Interviewer: The target is a cupredoxin domain-containing protein from unclassified Haladaptatus: MVQTTTRRRLLQSSGLLFVAATAGCTGGGSDDGGGDGAPAASFTLGGETSGWQGQSPDEIAETTNPTLQLTAGETYELTWENLDGMEHELIIEDGNGSELEATESNDEKGATESITFEATSEMASYYCEYHPEQMRGSVEVSEE

The starting nanobody, numbered sequentially along its chain, is: EVQLVESGGGLVQAGGSLRLSCVASGITLGDGELAWYRQPPGNERDWVATIVKKYPEYADSVKGRFTVSRDNAKNTLYLQMNSLEPEDTATYYCWDKKNQIWGQGTLVTVSS

The two are predicted to dock like this:
């Protein structure tokens, strides 16, 4: 019995970062405390000047500048990790180039930024404020 | 009164160089997103280069030959074009994303 497999790193692994979504709603008593707080999905990206690198969920993993497929009216969380230490900031814009949502910026390798937002039908793309051509992906929003 | 004015275009032989300037008046260019586009004769306007703060990006067709830069003290965006080819012939426009304004354009003609 050798095995101290205590560190089941799971490789975390992987993306087990789907929110433990029910946590909020079971504790809150009975009010609407859980409803809007639980995102329909959580996306993680890596930021580097060659493009946004999909990390999770599996549908976007290992894809550069992945298209995010959202449903209007649903709440999403988007987190990115700085992979190269360059300055980045994720912005979601409409089809006319107007900013709808933004994370904070950072220039520190390994740092993360997040936003939680409600998807709306005018969302069209996401991009880095500082590298808007190479770090740009599409947002596709379907109606309910 | 707010405008962007490009200058520096002209006729140049292939292999030559030109430096375009885009001077803003009525606004301050700042550190925001600025870009160069070009419209070849009979074609659509194509992206050439973008700069945000000091971070440039280039279209593949000009990478290594063109350099975009800004001088905030002169409220001016520049495009240094080296090793020009006949395919670079176009009217060149600057664009300021923050104010959503275009310049009037400057014609570059590269002869073989």
């Amino acid at each position: 019995m050798v095995q101290t497999t205590t560190r089941r790193r799971l490789l975390q692994s992987s993306g087990l970062l789907f929110v433990a979504a029910t946590a909020g709603c079971t504790g809150g008593g009975s009010d609407d405390g859980g409803g809007d707080g639980a995102p329909a999905a959580s996306f993680t990206l890596g930021g580097e000047t060659s493009g946004w690198q999909g990390q999770s969920p599996d549908e976007i993993a290992e894809t550069t500048n992945p298209t995010l497929q959202l449903t209007a009216g649903e709440t999403y969380e988007l987190t990115w990790e700085n992979l190269d230490g360059m300055e980045h900031e994720l912005i979601i814009e409409d089809g006319n180039g107007s900013e709808l949502e933004a994370t904070e910026s950072n220039d520190e390798k390994g740092a993360t930024e997040s936003i939680t937002f409600e998807a709306t039908s005018e969302m069209a793309s996401y991009y880095c404020e500082y590298h808007p051509e190479q770090m740009r992906g599409s947002v596709e929003v379907s109606e309910e | 009164e707010v405008q962007l004015v490009e200058s520096g275009g002209g006729l140049v032989q292939a292999g030559g160089s030109l430096r375009l300037s885009c001077v803003a008046s009525g606004i301050t260019l700042g550190d925001g997103e600025l870009a160069w586009y070009r419209q070849p004769p009979g074609n659509e306007r194509d992206w050439v280069a973008t700069i945000v703060k000091k971070y440039p990006e280039y279209a593949d067709s000009v990478k290594g030959r063109f350099t975009v830069s800004r001088d905030n003290a002169k409220n001016t965006l520049y495009l240094q074009m080296n090793s020009l080819e006949p395919e670079d012939t176009a009217t060149y426009y600057c664009w300021d994303k923050k104010n959503q304004i275009w310049g009037q354009g400057t014609l570059v003609t590269v002869s073989s």

Designer: All structures and binding effects here are computed predictions, not experimental measurements.

Interviewer: What would you expect the mutations E33L, Y55L and E57N to do to binding?

Designer: Probably weaken it greatly, so we keep the starting design. In CDR1, E33 rests on the target's P132. In CDR2, Y55 lies against the target's M86, E87 and Y130, while E57 hydrogen-bonds to the backbone of its E133 and Q134. The variant has no reliable pose, possibly because it gives up both the ring and the glutamate's reach.

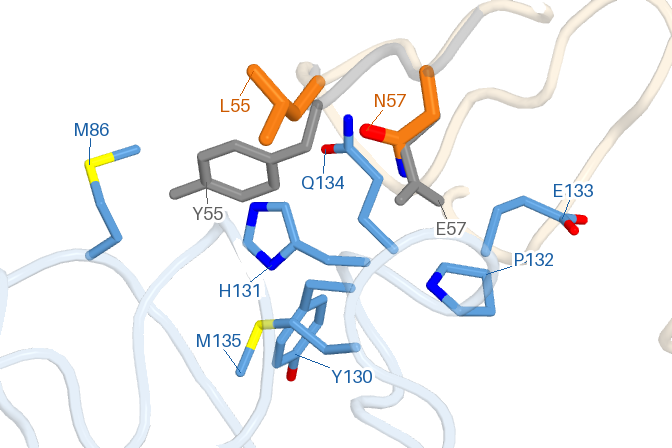
E57N and Y55L on the earlier pose near target M86, Y130 and E133, with old side chains gray, new ones orange and target residues blue. In every panel, a dashed line is a polar contact in that particular model; the discussion ignores those that don't recur across predictions.

Interviewer: Are E33R and T50L favourable changes?

Designer: Yes, they are predicted to be, and this becomes the best design so far. R33 still touches the target's P132 and removes a negative charge beside its E133, which may help, although it now sits near the target's positive R136. In CDR2, L50 trades a hydrogen bond to E133 for packing against P132 and E133. The binder's K97 also loses its salt bridge to target E93 and its closeness to R136.

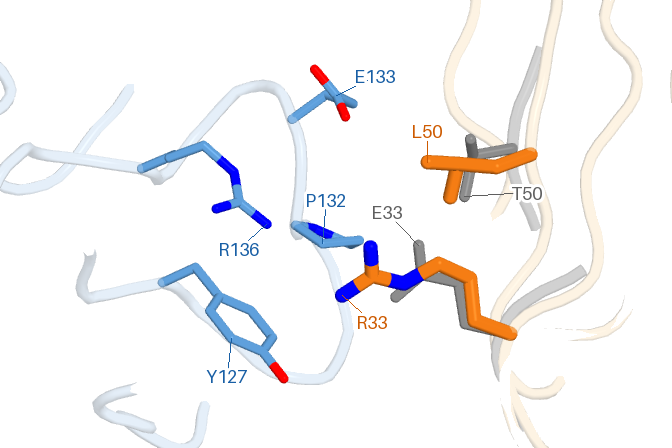
E33R and T50L beside target Y127, P132, E133 and R136.

Interviewer: What happens if we go with L34V, K54G and K98E?

Designer: Predicted binding gets weaker, so we drop them. These positions, in CDR1, CDR2 and CDR3 respectively, make no lasting contact with the target before or after, so the contacts don't explain the loss.

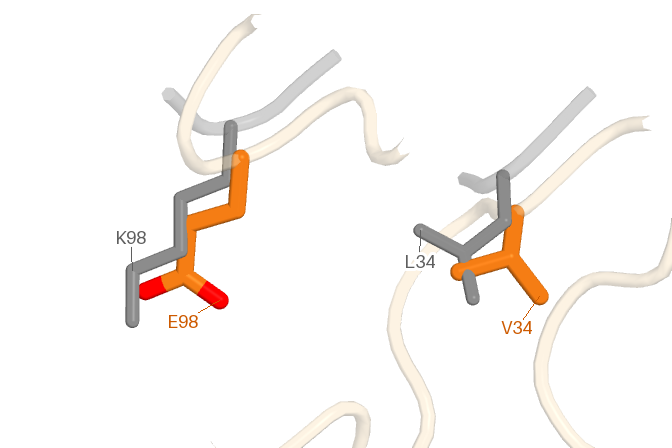
K98E and L34V, with no target residue close enough to draw.

Interviewer: What do you expect from E57D, K97R and Q100K?

Designer: Probably much weaker binding than the best design so far, with no dependable pose. Aspartate is one carbon shorter than E57 and may not reach the backbone of target E133 and Q134. In CDR3, arginine replaces a lysine that hydrogen-bonds to the backbone of target G97, while Q100 has no stable contact to lose.

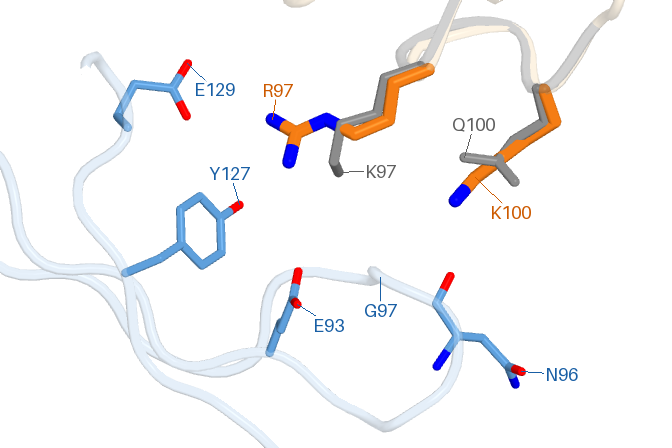
K97R and Q100K on the earlier pose near target E93, N96, G97 and Y127.

Interviewer: Is the step with R33K, L50Q and Y55D favourable?

Designer: No, it is predicted to be strongly unfavourable, and the binder's placement becomes uncertain. Lysine keeps the charge at 33, but glutamine makes L50's contact with target P132 and E133 more polar. Aspartate removes the ring lying on target Y130 and could repel E87, Y55's hydrogen-bond partner.

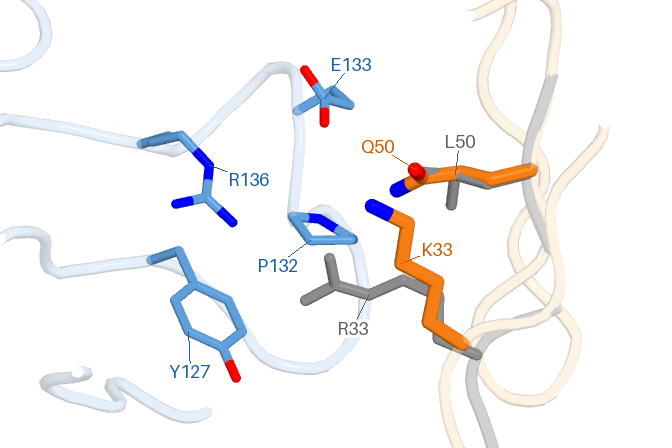
L50Q and R33K on the earlier pose beside target P132, E133 and R136.

Interviewer: What happens with L34N, L50T and K54Q?

Designer: Predicted binding improves, and we carry all three forward as the best design so far. The restored T50 gives up leucine's contact with target P132 but regains the hydrogen bond to E133, and a hydroxyl plausibly suits that acidic neighbour better. Positions 34 and 54 still have no steady contact, though indirect effects are possible. In this model R33 also hydrogen-bonds to target Y127.

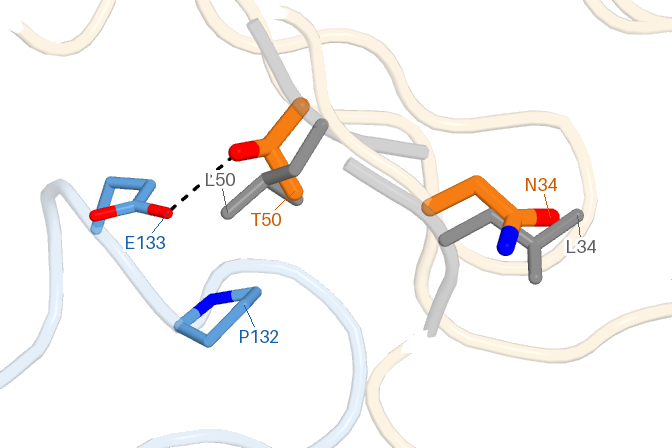
L50T and L34N with target P132 and E133.

Interviewer: How would you expect V52L, K53R and Y55R to affect binding?

Designer: They probably weaken it sharply, and no credible pose emerges. In CDR2, V52 fits against target Y130 and P132, and K53 forms a salt bridge with E87. Arginine could in principle pair with E87 too, but leucine may crowd the fit, and R55 lacks the ring that now touches target M86, E87, Y130 and H131.

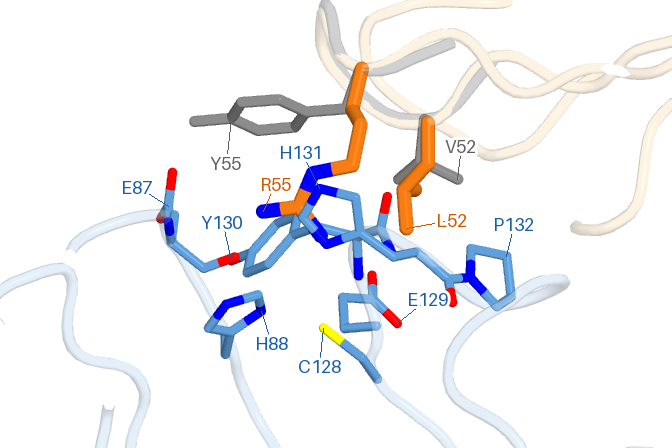
Y55R and V52L on the earlier pose near target E87, Y130, H131 and P132.

Interviewer: Do R33V, T50Y and Y55S help?

Designer: No, the prediction is far worse, without a trustworthy pose. Valine cannot make R33's hydrogen bond to target Y127, and tyrosine may be too bulky where T50 meets E133. Serine keeps a hydroxyl at 55, but is probably too short to reach target E87.

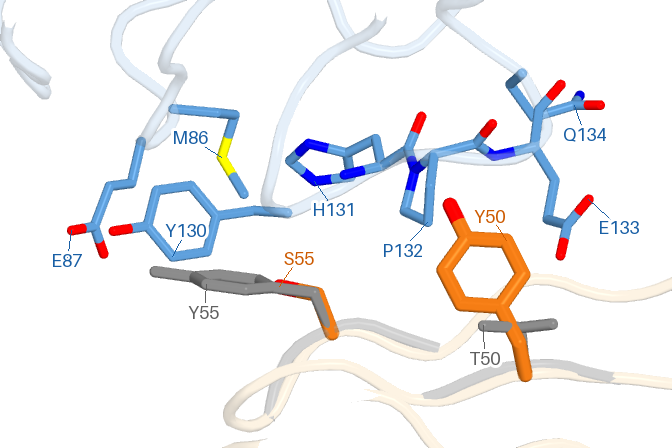
T50Y and Y55S on the earlier pose near target E87, Y130 and E133.

Interviewer: What happens if we choose R33Y, Y55D and E57D?

Designer: Predicted binding gets much weaker, and the pose is unresolved. The binder loses a positive charge over target P132 and gains a negative one near E87. That seems a poor match for an acidic surface, and shortening E57 also puts its backbone hydrogen bonds at risk.

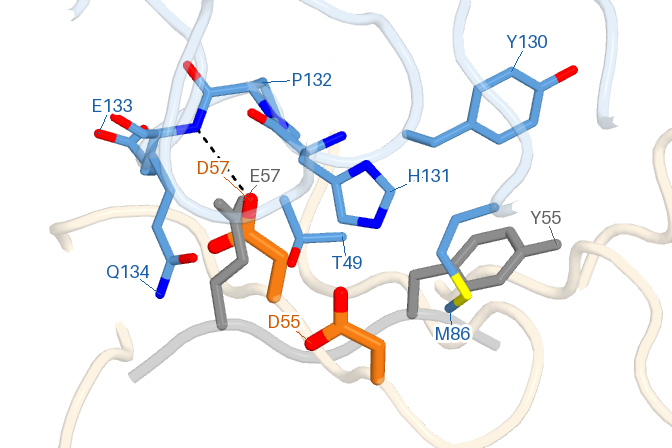
E57D and Y55D near target M86, Y130, E133 and Q134.

Interviewer: What would Y55Q, E57D and Q100M do?

Designer: Probably reduce binding greatly, leaving no clear pose. Q100 only grazes target N96, so I suspect the CDR2 mutations more. Y55 and E57 both lean on target H131, and this step removes the ring from one and shortens the other.

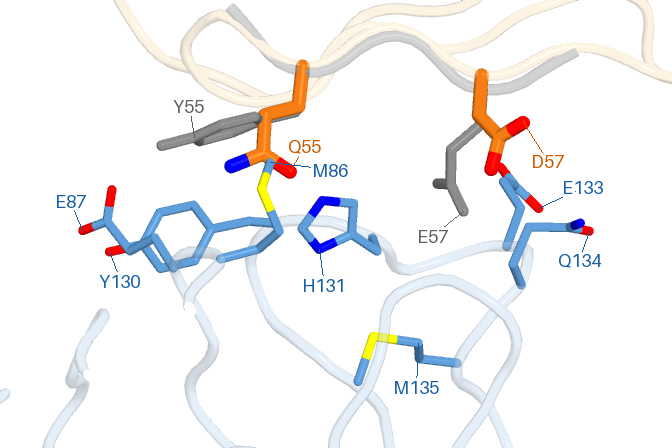
E57D and Y55Q on the earlier pose near target E87, H131, E133 and Q134.

Interviewer: Is R33M with Y55Q favourable?

Designer: No, it is predicted to be very unfavourable, with no convincing pose even though E57 stays. Methionine might cover target P132 but cannot replace arginine's hydrogen bond to Y127. Glutamine might bond to target E87 but offers less surface to M86, Y130 and H131.

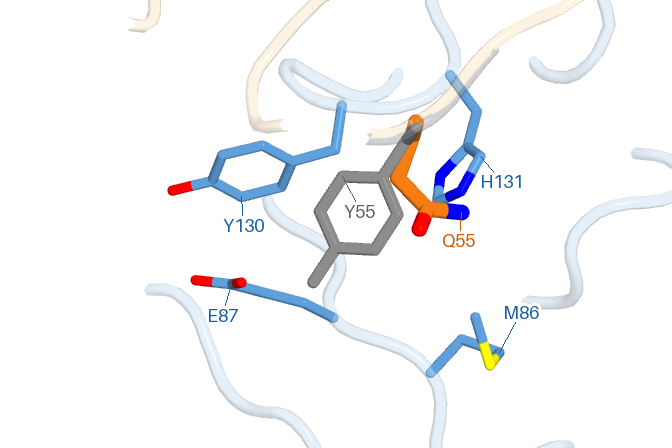
Y55Q on the earlier pose beside target M86, E87, Y130 and H131.

Interviewer: And what happens with R33K and Y55Q?

Designer: Predicted binding again falls far below the best design so far, with no settled pose. A positive charge at 33 is therefore not enough alongside Q55. Lysine may miss arginine's bond to target Y127, or losing the Y55 ring may account for the drop alone.

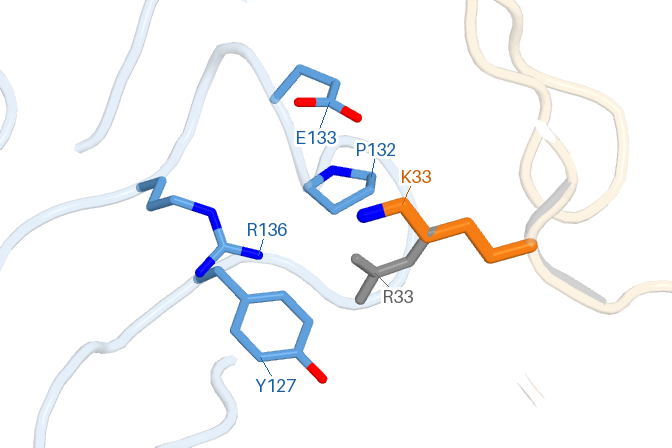
R33K on the earlier pose near target Y127, P132, E133 and R136.

Interviewer: What do you expect T50P and Y55F to do?

Designer: Probably weaken binding a great deal, and the pose is unreliable. Both mutations remove a hydroxyl that bonds to a target glutamate, E133 for T50 and E87 for Y55. Proline may also distort the binder's backbone, so this doesn't show that phenylalanine would be harmful alone.

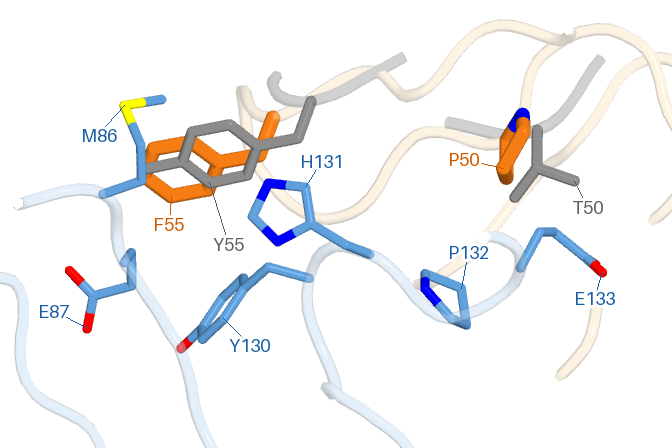
Y55F and T50P near target E87, Y130, P132 and E133.

Interviewer: Are R33K and Y55V good for binding?

Designer: No, they are predicted to be much worse, and the binder cannot be placed with confidence. Valine is hydrophobic but probably too small to span target M86, Y130 and H131, and it cannot hydrogen-bond to E87. R33's link to target Y127 is in question again too.

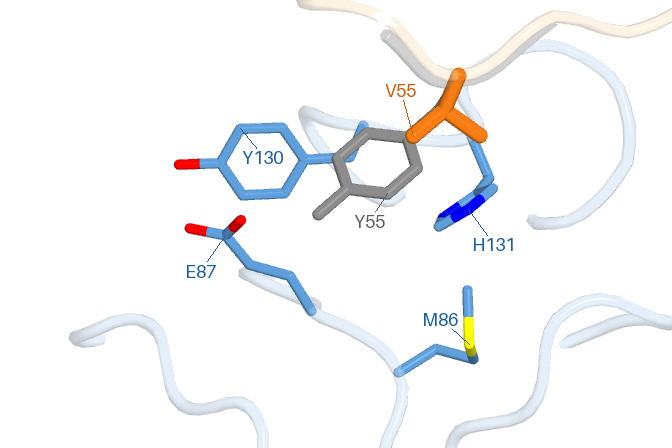
Y55V on the earlier pose beside target M86, E87, Y130 and H131.

Interviewer: What happens if we take V52I, Y55F and E57D?

Designer: Predicted binding drops steeply, with no firm pose. Each mutation looks conservative: an extra carbon against target Y130 and P132, a missing hydroxyl beside E87, and a shorter reach to the backbone of E133 and Q134. Together they suggest that CDR2 depends on precise geometry.

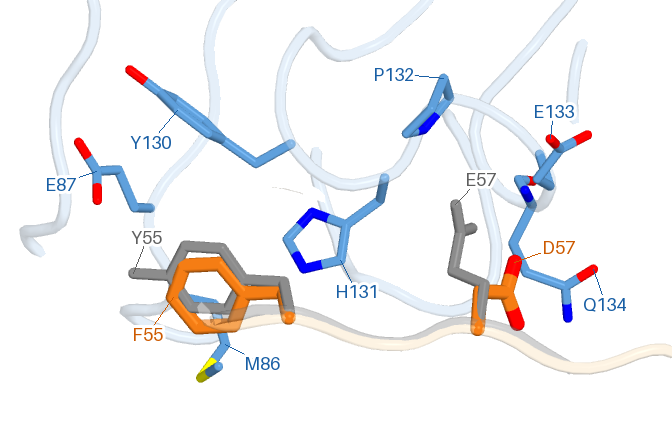
E57D and Y55F on the earlier pose near target E87, Y130, E133 and Q134.

Interviewer: How should R33F and V52W affect binding?

Designer: They probably weaken it severely, and no reliable pose remains despite intact Y55 and E57. Both original residues touch target P132, and two large rings may not fit there. Phenylalanine also cannot donate R33's hydrogen bond to target Y127.

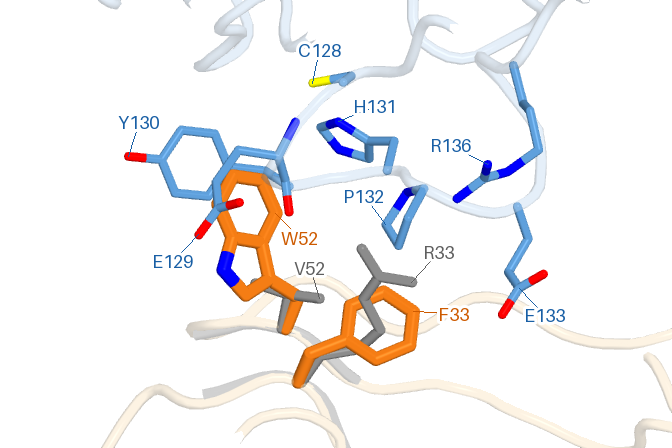
V52W and R33F on the earlier pose near target Y130, P132 and R136.

Interviewer: Is R33N with Y55W a favourable change?

Designer: No, it is predicted to be far worse, and the binder shifts position. N33 only brushes target P132 and loses the bond to Y127. W55 still packs against target M86 and H131 but leaves E87 and Y130, so the larger ring appears not to reproduce tyrosine's fit.

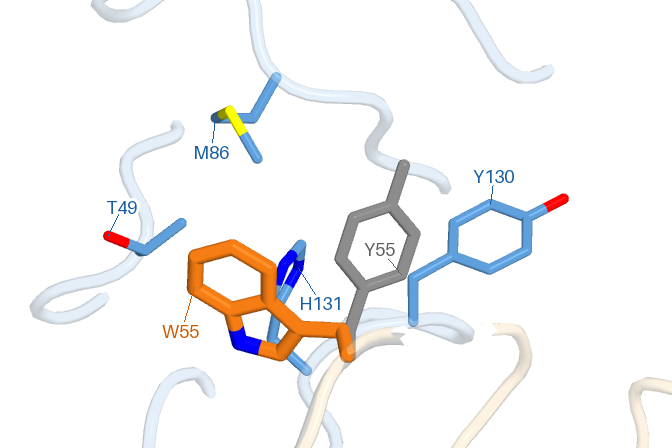
Y55W near target T49, M86, Y130 and H131, with the old binder laid onto the new pose.

Interviewer: What happens with R33P, V52A and E57D?

Designer: Predicted binding gets much weaker, with no dependable pose, so the best design so far stands. All three side chains shrink, which could loosen the hold on target Y127, on Y130 and P132, and on the backbone of E133 and Q134. Proline may also reshape CDR1.

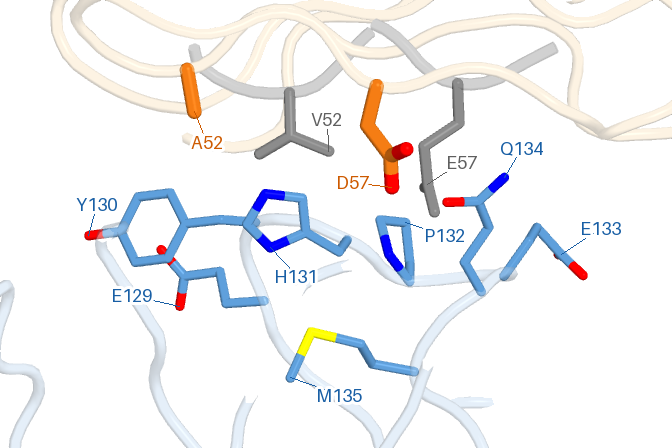
E57D and V52A near target Y130, P132, E133 and Q134.

Interviewer: Which design is best overall?

Designer: The one from the sixth step, which differs from the start by E33R, L34N and K54Q. It is predicted to bind far better than the start, with a confidently modelled interface. Its sequence is: EVQLVESGGGLVQAGGSLRLSCVASGITLGDGRNAWYRQPPGNERDWVATIVKQYPEYADSVKGRFTVSRDNAKNTLYLQMNSLEPEDTATYYCWDKKNQIWGQGTLVTVSS

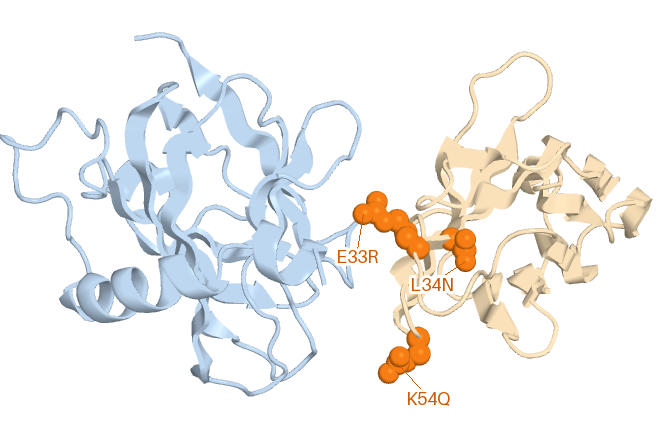
The final complex, target pale blue and binder pale orange, with side chains that differ from the start as orange spheres.

Interviewer: What does this target want from a binder?

Designer: The predictions favour a close fit of CDR2 to the target's loops at M86 and E87 and from Y130 to Q134. That means a tyrosine at binder position 55 to pack broadly and hydrogen-bond to E87, and a glutamate at 57 long enough to reach the backbone of E133 and Q134. A compact valine at 52 fits Y130 and P132, lysine at 53 pairs with E87, and threonine at 50 bonds to E133.

Outside CDR2, they favour arginine at 33, lying over target P132 and bonding to Y127 despite nearby R136. The binder's framework W47 rests on target E133, and its K97 bonds to the backbone of target G97.

They argue against replacing Y55, shortening E57, resizing V52 or giving up R33, as every step that includes such a change fares far worse. Mutations always come in groups here, so these preferences are inferences and no single mutation's effect is established.